The starting design was a 92-residue minibinder directed at an SCP2 sterol-binding domain-containing protein from Bacillaceae.

Target sequence: MIETVQAFIQSVSNRPHVLLLIENVELTIDFIMKEESITLLLKNGEIFLADNGNQNSNKYSMRGEPGSLKDLVEGREKLRTLIIRGELQFSAPIRTLLLLEAFFYLGKTEPLFAKIS

Starting design: SAADEALKLLDGNLSFAMETEGTEPEDVKSVIIGMIKVYQAFIENPGIPVSKLKKIRKKLKKVMKKYGGKLSKDVKKRLDKMEKLLKKKIAQ

Folding the sequences together gives this model.
Amino acid sequence: MIETVQAFIQSVSNRPHVLLLIENVELTIDFIMKEESITLLLKNGEIFLADNGNQNSNKYSMRGEPGSLKDLVEGREKLRTLIIRGELQFSAPIRTLLLLEAFFYLGKTEPLFAKIS
Amino acid sequence: SAADEALKLLDGNLSFAMETEGTEPEDVKSVIIGMIKVYQAFIENPGIPVSKLKKIRKKLKKVMKKYGGKLSKDVKKRLDKMEKLLKKKIAQ
């Protein structure tokens, strides 16, 4: 799972049009799995792996199996779809929910804009 | 197509925000701003089909009609530039 998140960070960092979605955002996402957790910091157009969270940002938790979180981060499934199916547990204000859904779905590693061009 | 799925996602996100009870006006405005930014990236892509440009133009007109008075001057200026580019690309 950590490798998937690292690959996402690398890919999206080269896609400034996706990073625009988080240009005025500061939030922390904990990916919580049975045997591991991964903390992601979204801060003003940048994205980082964080160690034990940011005390000054809104903190959110996504709980689920590694395969389901991988489906989210790799853009195979939408965040709300995974929540409705019970594959992820996540609660946030609607603007944060929809922001993160768009961010992960549009930030996927390969083909979205290649099909357009 | 991945582009069709992205456009459907953004339209669905706006509809969901507008239709969900208890949604604050600032949350709807935030969703609109995010959608506008992604649509601008699509419009500026040289490979985008005219059918998708027409869908985007129609959606942006609806957003401007319904929420235009609540959008900042900078966002309105961005929308004006997008409309001009849409008009040119659709006419080609």
């Amino acid at each position: 799972m950590i490798e998937t998140v690292q690959a996402f960070i690398q890919s999206v960092s080269n896609r400034p049009h996706v990073l625009l979605l988080i240009e005025n955002v500061e939030l922390t996402i904990d990916f919580i799995m049975k045997e591991e957790s991964i903390t992601l910091l979204l801060k003003n157009g940048e994205i980082f792996l964080a160690d034990n969270g940011n005390q000054n940002s809104n903190k959110y938790s996504m709980r689920g199996e590694p395969g389901s979180l991988k489906d989210l981060v790799e853009g195979r499934e939408k965040l709300r779809t995974l929540i409705i199916r019970g594959e992820l547990q996540f609660s946030a204000p609607i603007r944060t929910l929809l922001l993160l859904e768009a961010f992960f779905y549009l930030g996927k590693t390969e083909p979205l804009f290649a099909k357009i061009s | 197509s991945a582009a069709d799925e992205a456009l459907k996602l953004l339209d669905g996100n706006l509809s969901f925000a507008m239709e969900t009870e208890g949604t604050e006006p600032e949350d709807v405005k935030s969703v609109i701003i995010g959608m506008i930014k992604v649509y601008q990236a699509f419009i500026e892509n040289p490979g985008i089909p005219v059918s998708k440009l027409k869908k985007i133009r129609k959606k942006l007109k609806k957003v401007m009609k319904k929420y235009g008075g609540k959008l900042s001057k900078d966002v309105k200026k961005r929308l004006d530039k997008m409309e001009k580019l849409l008009k040119k690309k659709i006419a080609q």

All structures and outcomes described here were predicted by a model, and none was measured experimentally.

The binder met the target mainly through its first two helices. On helix 1, E5 and L9 lay against target Y105, N13 hydrogen-bonded to target R80, and F16 rested on target I94 and L98. On helix 2, D27 and K37 formed salt bridges with target R95 and E23, respectively, while V31, V38, A41 and F42 added nonpolar side chains to the interface.

The first mutant carried A3->K in helix 1, where the alanine only grazed target L112. The substitution was predicted to render the binder far less potent than the starting design. The mutant could not be placed on the target with confidence, so the cause was uncertain, although a long, charged side chain may have been a poor neighbour for the leucine.

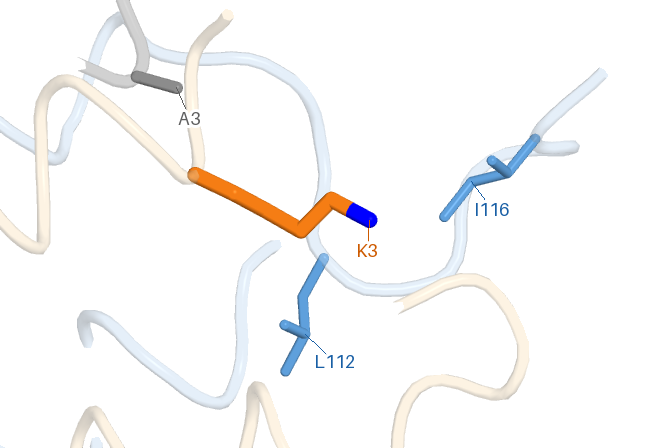
A3->K beside target L112 and I116, with the old side chain gray, the new one orange and target residues blue, as in all close-ups. Dashes in these pictures mark polar contacts in a single prediction; some don't hold up in repeat predictions, and the text doesn't count them.

The binder was next altered by L10->D, at a helix 1 leucine in marginal contact with target A102. Its modelled grip was greatly loosened, and no reliable binding arrangement emerged. The slight original contact did not explain so large an effect, but aspartate is a poor helix former and is costly to bury.

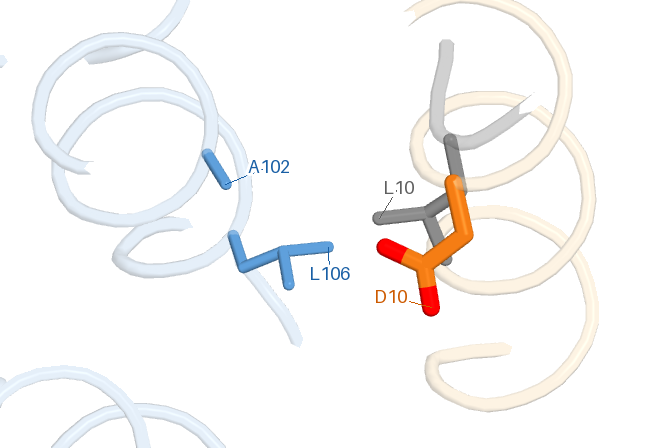
L10->D with target A102 and L106.

K37->P replaced the helix 2 lysine that paired with target E23, lay against target L20 and hydrogen-bonded to that leucine's backbone. Relative to the running best, still the starting design, predicted binding deteriorated. The position of this mutant on the target was unresolved. Proline probably gave up the lysine's polar interactions and may also have distorted the helix.

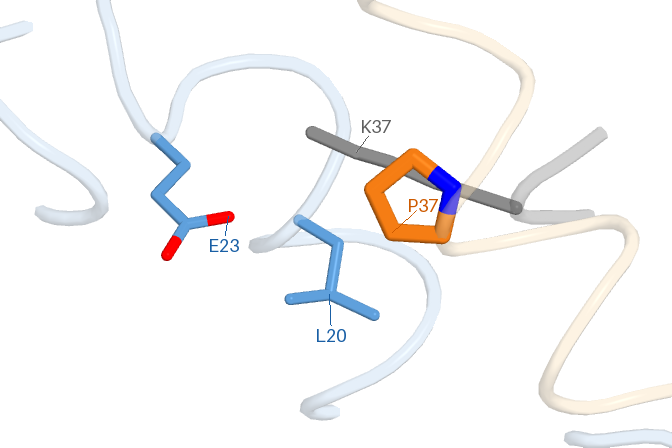
K37->P with target L20 and E23.

F16->Y added a hydroxyl to the helix 1 ring that rested on target R80, I94 and L98. According to the prediction, it made the binder better at holding the target, and the mutant became the running best. Tyrosine kept the same partners. Elsewhere, binder A2 reached target T109 and binder R78 formed a salt bridge with target E23, while binder L9 lost target E101. A ring with a polar tip plausibly suited a patch where an arginine bordered hydrophobic residues.

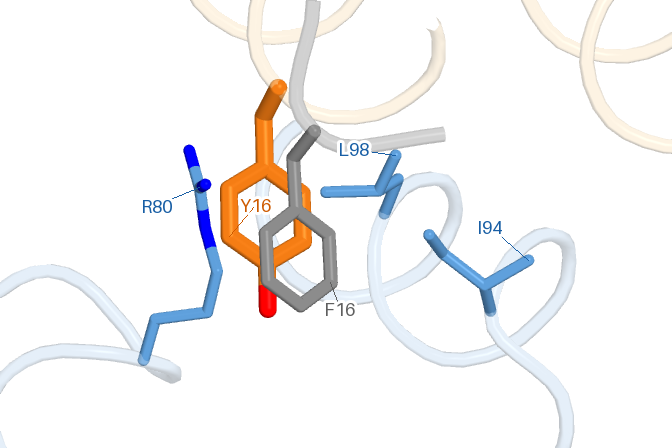
F16->Y with target R80, I94 and L98.

T23->S removed a methyl group from a loop residue lying on target I94. The change left the binder's computed affinity about the same and was not kept. Serine only brushed I94, and some packing was lost elsewhere, but binder D27 and K37 gained hydrogen bonds to the backbones of target R95 and L20. These gains and losses may have cancelled.

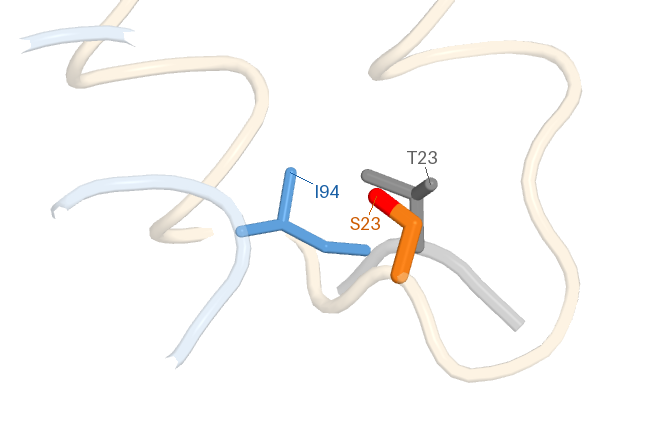
T23->S with target I94.

K37->H changed a lysine that, in the running best, touched target L20 and E23 and hydrogen-bonded to target N24. Predicted binding went down sharply. Histidine stayed on L20 and bonded to its backbone but reached neither E23 nor N24, and binder Y16 and D27 both lost target I94. Together with the proline mutant, this suggested that the site favored a long, flexible, positively charged side chain.

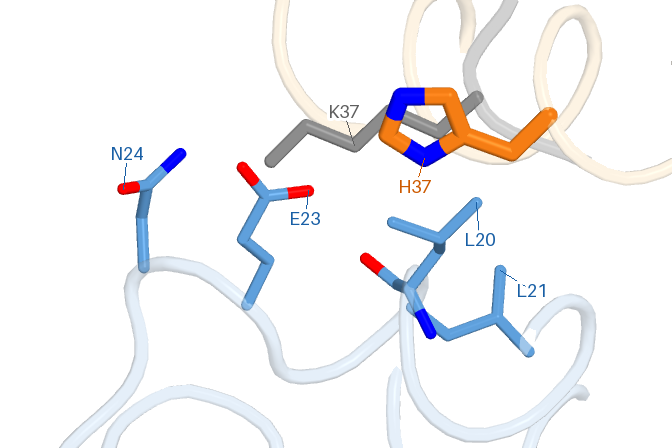
K37->H with target L20, L21, E23 and N24.

L9->K exchanged the helix 1 leucine that sat among target K78, A102, Y105 and L106. The mutant was predicted to be less potent than the running best. Lysine retained much of the packing and formed a salt bridge with target E101, but it also brought positive charge close to target R80, which lost its hydrogen bond to binder N13. Repulsion and partial burial of the charge probably outweighed the new ion pair.

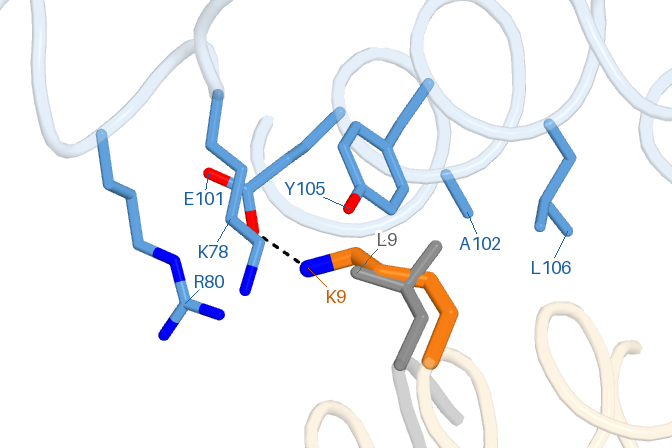
L9->K with target K78, R80, E101, A102, Y105 and L106.

The same leucine, with the same neighbours, was then altered by L9->I. The binder's modelled grip was tightened, and the substitution joined F16->Y in the running best. Isoleucine kept all the leucine's partners and added target E101. Binder E5 traded a salt bridge with target K108 for a hydrogen bond to target Y105, while target E23 lost contacts with binder K37 and R78. The differently branched side chain may have fitted this largely hydrophobic surface more closely, without placing a charge near target R80.

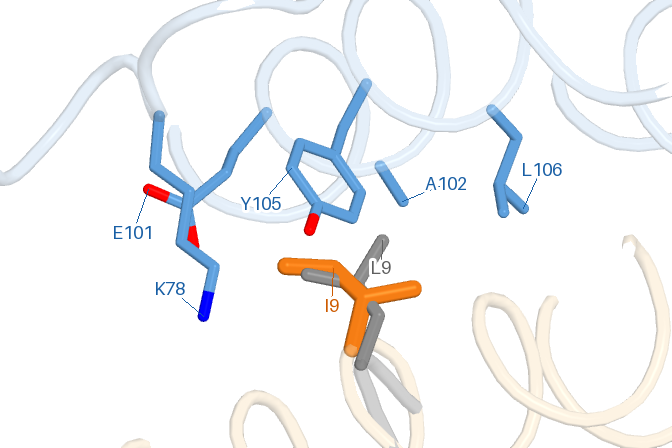
L9->I with target K78, E101, A102, Y105 and L106.

K87->E reversed a charge on helix 4, at a position with no persistent target contact. Relative to the running best, predicted binding remained essentially unchanged, and the lysine was retained. Glutamate made no lasting contact either, consistent with a site outside the interface.

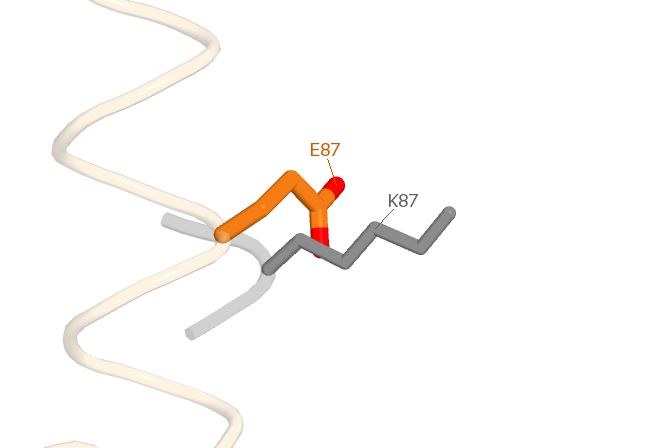
K87->E, with no target residue close enough to be drawn.

I48->F enlarged a loop residue that had no stable partner on the target. According to the prediction, the binder became much worse at holding the target. Phenylalanine only skimmed target L112, whose backbone gained a hydrogen bond from binder N45. On helix 1, E5 regained its salt bridge with target K108 but lost its bond to target Y105 and its contact with target T109, and I9 lost target K78. The ring may have shifted the binder's seating, although the contacts did not clearly account for the size of the effect.

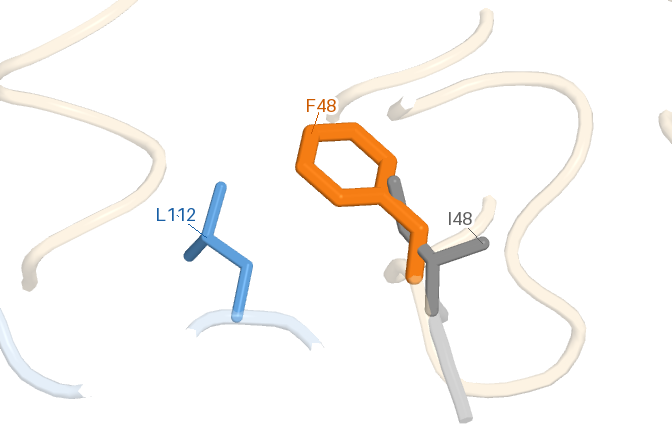
I48->F with target L112.

E44->N replaced a helix 2 glutamate, also without a lasting target contact, with a shorter, neutral residue. The change increased the binder's predicted affinity and was carried forward alongside L9->I/F16->Y. Asparagine made only glancing contact with target K115, which did not explain the gain. An influence on the shape of the adjoining binder loop was one possibility.

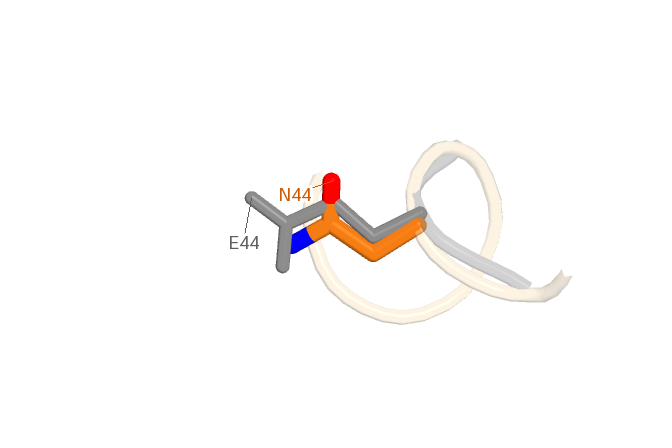
E44->N, with no target residue near enough to be shown.

Y16->M put a flexible chain in place of the ring lying on target R80, I94 and L98. Computed binding fell steeply. Methionine held only R80, while binder T23 lost target I94 and binder A2 lost its packing and backbone hydrogen bond with target E110. Because phenylalanine and tyrosine had both spanned the patch, a broad, rigid ring appeared important for covering it.

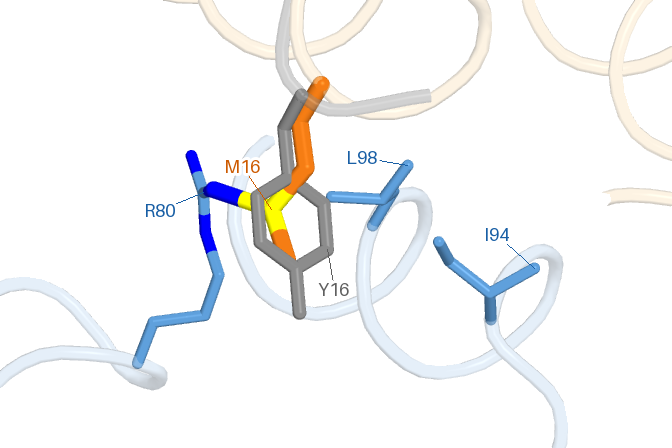
Y16->M with target R80, I94 and L98.

N13->T changed the helix 1 asparagine that hydrogen-bonded to target R80 and to the backbone of target L98, against which it also packed. The substitution was predicted to leave the binder far less potent than the running best, and no dependable model of the complex was obtained. Threonine is shorter and lacks the amide, so it probably could not bridge the two partners.

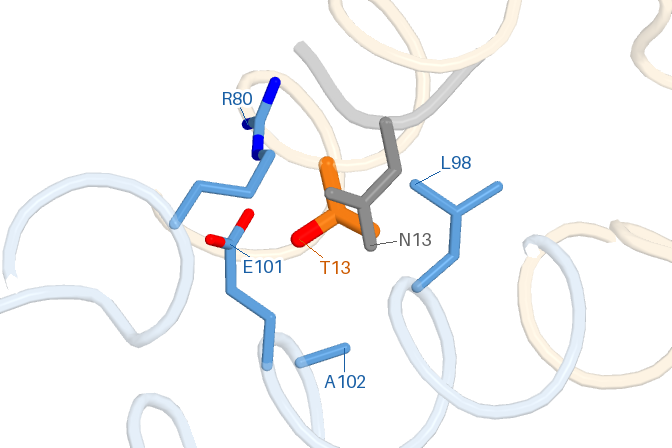
N13->T with target R80, L98, E101 and A102.

The binder was altered by A41->F at a helix 2 alanine that abutted target H17. Its predicted grip was loosened. Phenylalanine touched more of the target, covering P16, H17, L20 and L112, but binder K37 lost target L20 and binder A2 lost its hold on target E110. The added bulk may have propped the binder away from contacts that mattered more.

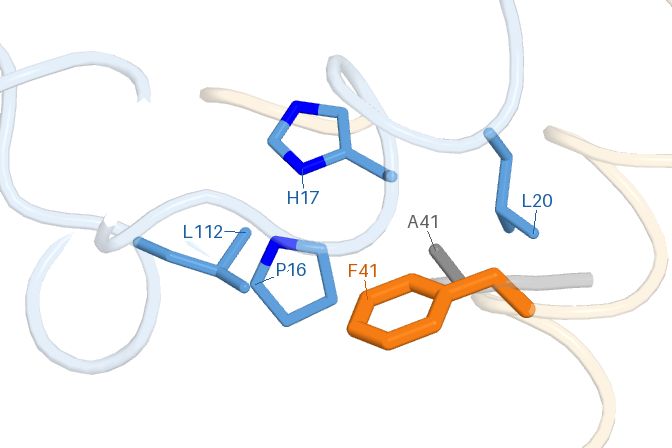
A41->F with target P16, H17, L20 and L112.

D27->L replaced the helix 2 aspartate that lay against target I94 and R95 and formed a salt bridge with the arginine. Relative to the running best, predicted binding deteriorated severely, and the mutant had no trustworthy placement on the target. Leucine could not pair with the charge of R95, and any hydrophobic contact with I94 apparently failed to compensate.

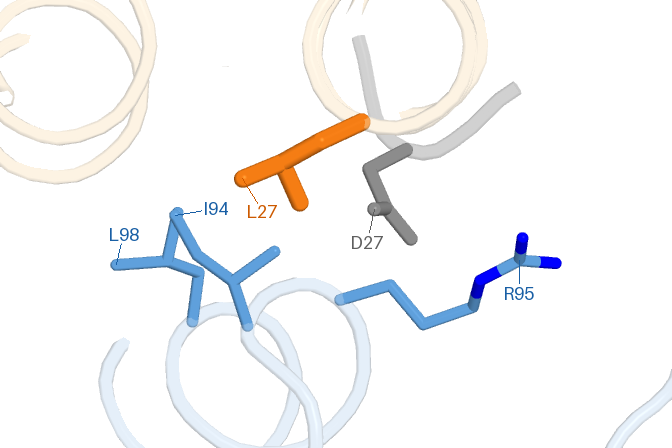
D27->L laid onto the earlier design's pose, with target I94, R95 and L98.

N45->D introduced a charge at a loop residue in light contact with target L112 and F113. The change did not appreciably alter the computed affinity and was not adopted. Aspartate settled against both residues and hydrogen-bonded to the F113 backbone, but neighbouring binder P46 lost target K115, possibly offsetting the gain.

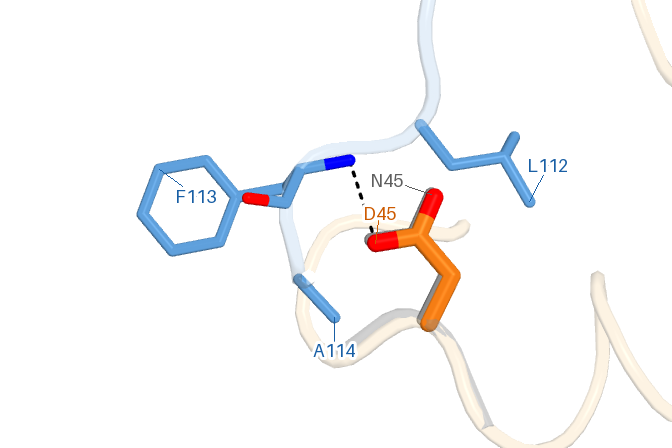
N45->D with target L112, F113 and A114.

Y16->L substituted a branched aliphatic side chain for the tyrosine spanning target R80, I94 and L98. According to the prediction, it made the binder far worse at holding the target. No bound arrangement could be assigned with confidence. As with methionine, the result suggested that hydrophobicity alone could not stand in for an aromatic ring.

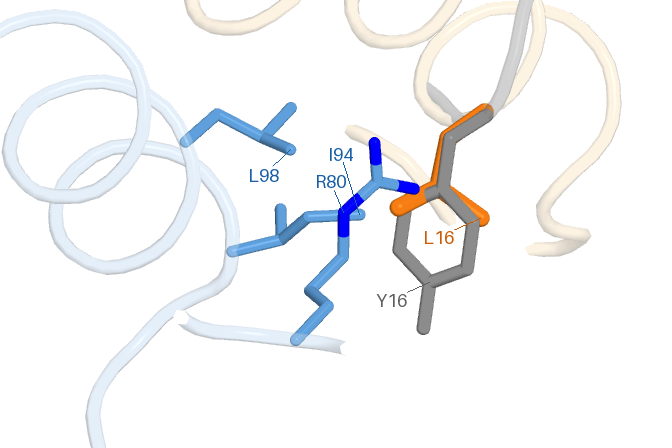
Y16->L with target R80, I94 and L98.

The best design overall carried L9->I/F16->Y/E44->N. Its interface was modelled with confidence, and it was predicted to bind far better than the starting design.

Final design: SAADEALKILDGNLSYAMETEGTEPEDVKSVIIGMIKVYQAFINNPGIPVSKLKKIRKKLKKVMKKYGGKLSKDVKKRLDKMEKLLKKKIAQ

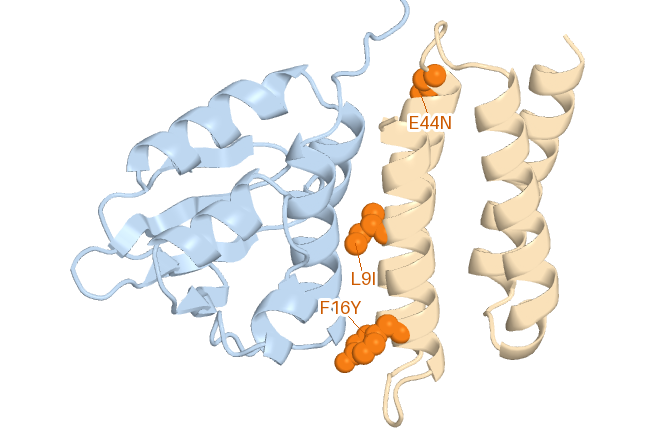
The whole final complex, with the target pale blue, the binder pale orange and the side chains that differ from the start as orange spheres.

Overall, the predictions favored a binder that covered the target's hydrophobic surface from I94 to L106 and matched the charged residues along its edge. On binder helix 1, this meant an uncharged, branched side chain at position 9, with isoleucine preferred to leucine, and asparagine at 13 to link target R80 with the L98 backbone. Position 16 called for an aromatic ring over target R80, I94 and L98, with tyrosine the best of those tried. On helix 2, the predictions favored aspartate at 27 opposite target R95, lysine at 37 near target L20 and E23, a small residue at 41 and, for unclear reasons, asparagine at 44. Binder positions 23, 45 and 87 each tolerated the one substitution tried.

The predictions disfavored positive charge at binder position 9, non-aromatic residues at 16, the tested replacements for the polar side chains at 13, 27 and 37, and phenylalanine at 41 or 48. They also disfavored lysine at 3 and aspartate at 10, even though the original nonpolar residues there had scarcely contacted the target.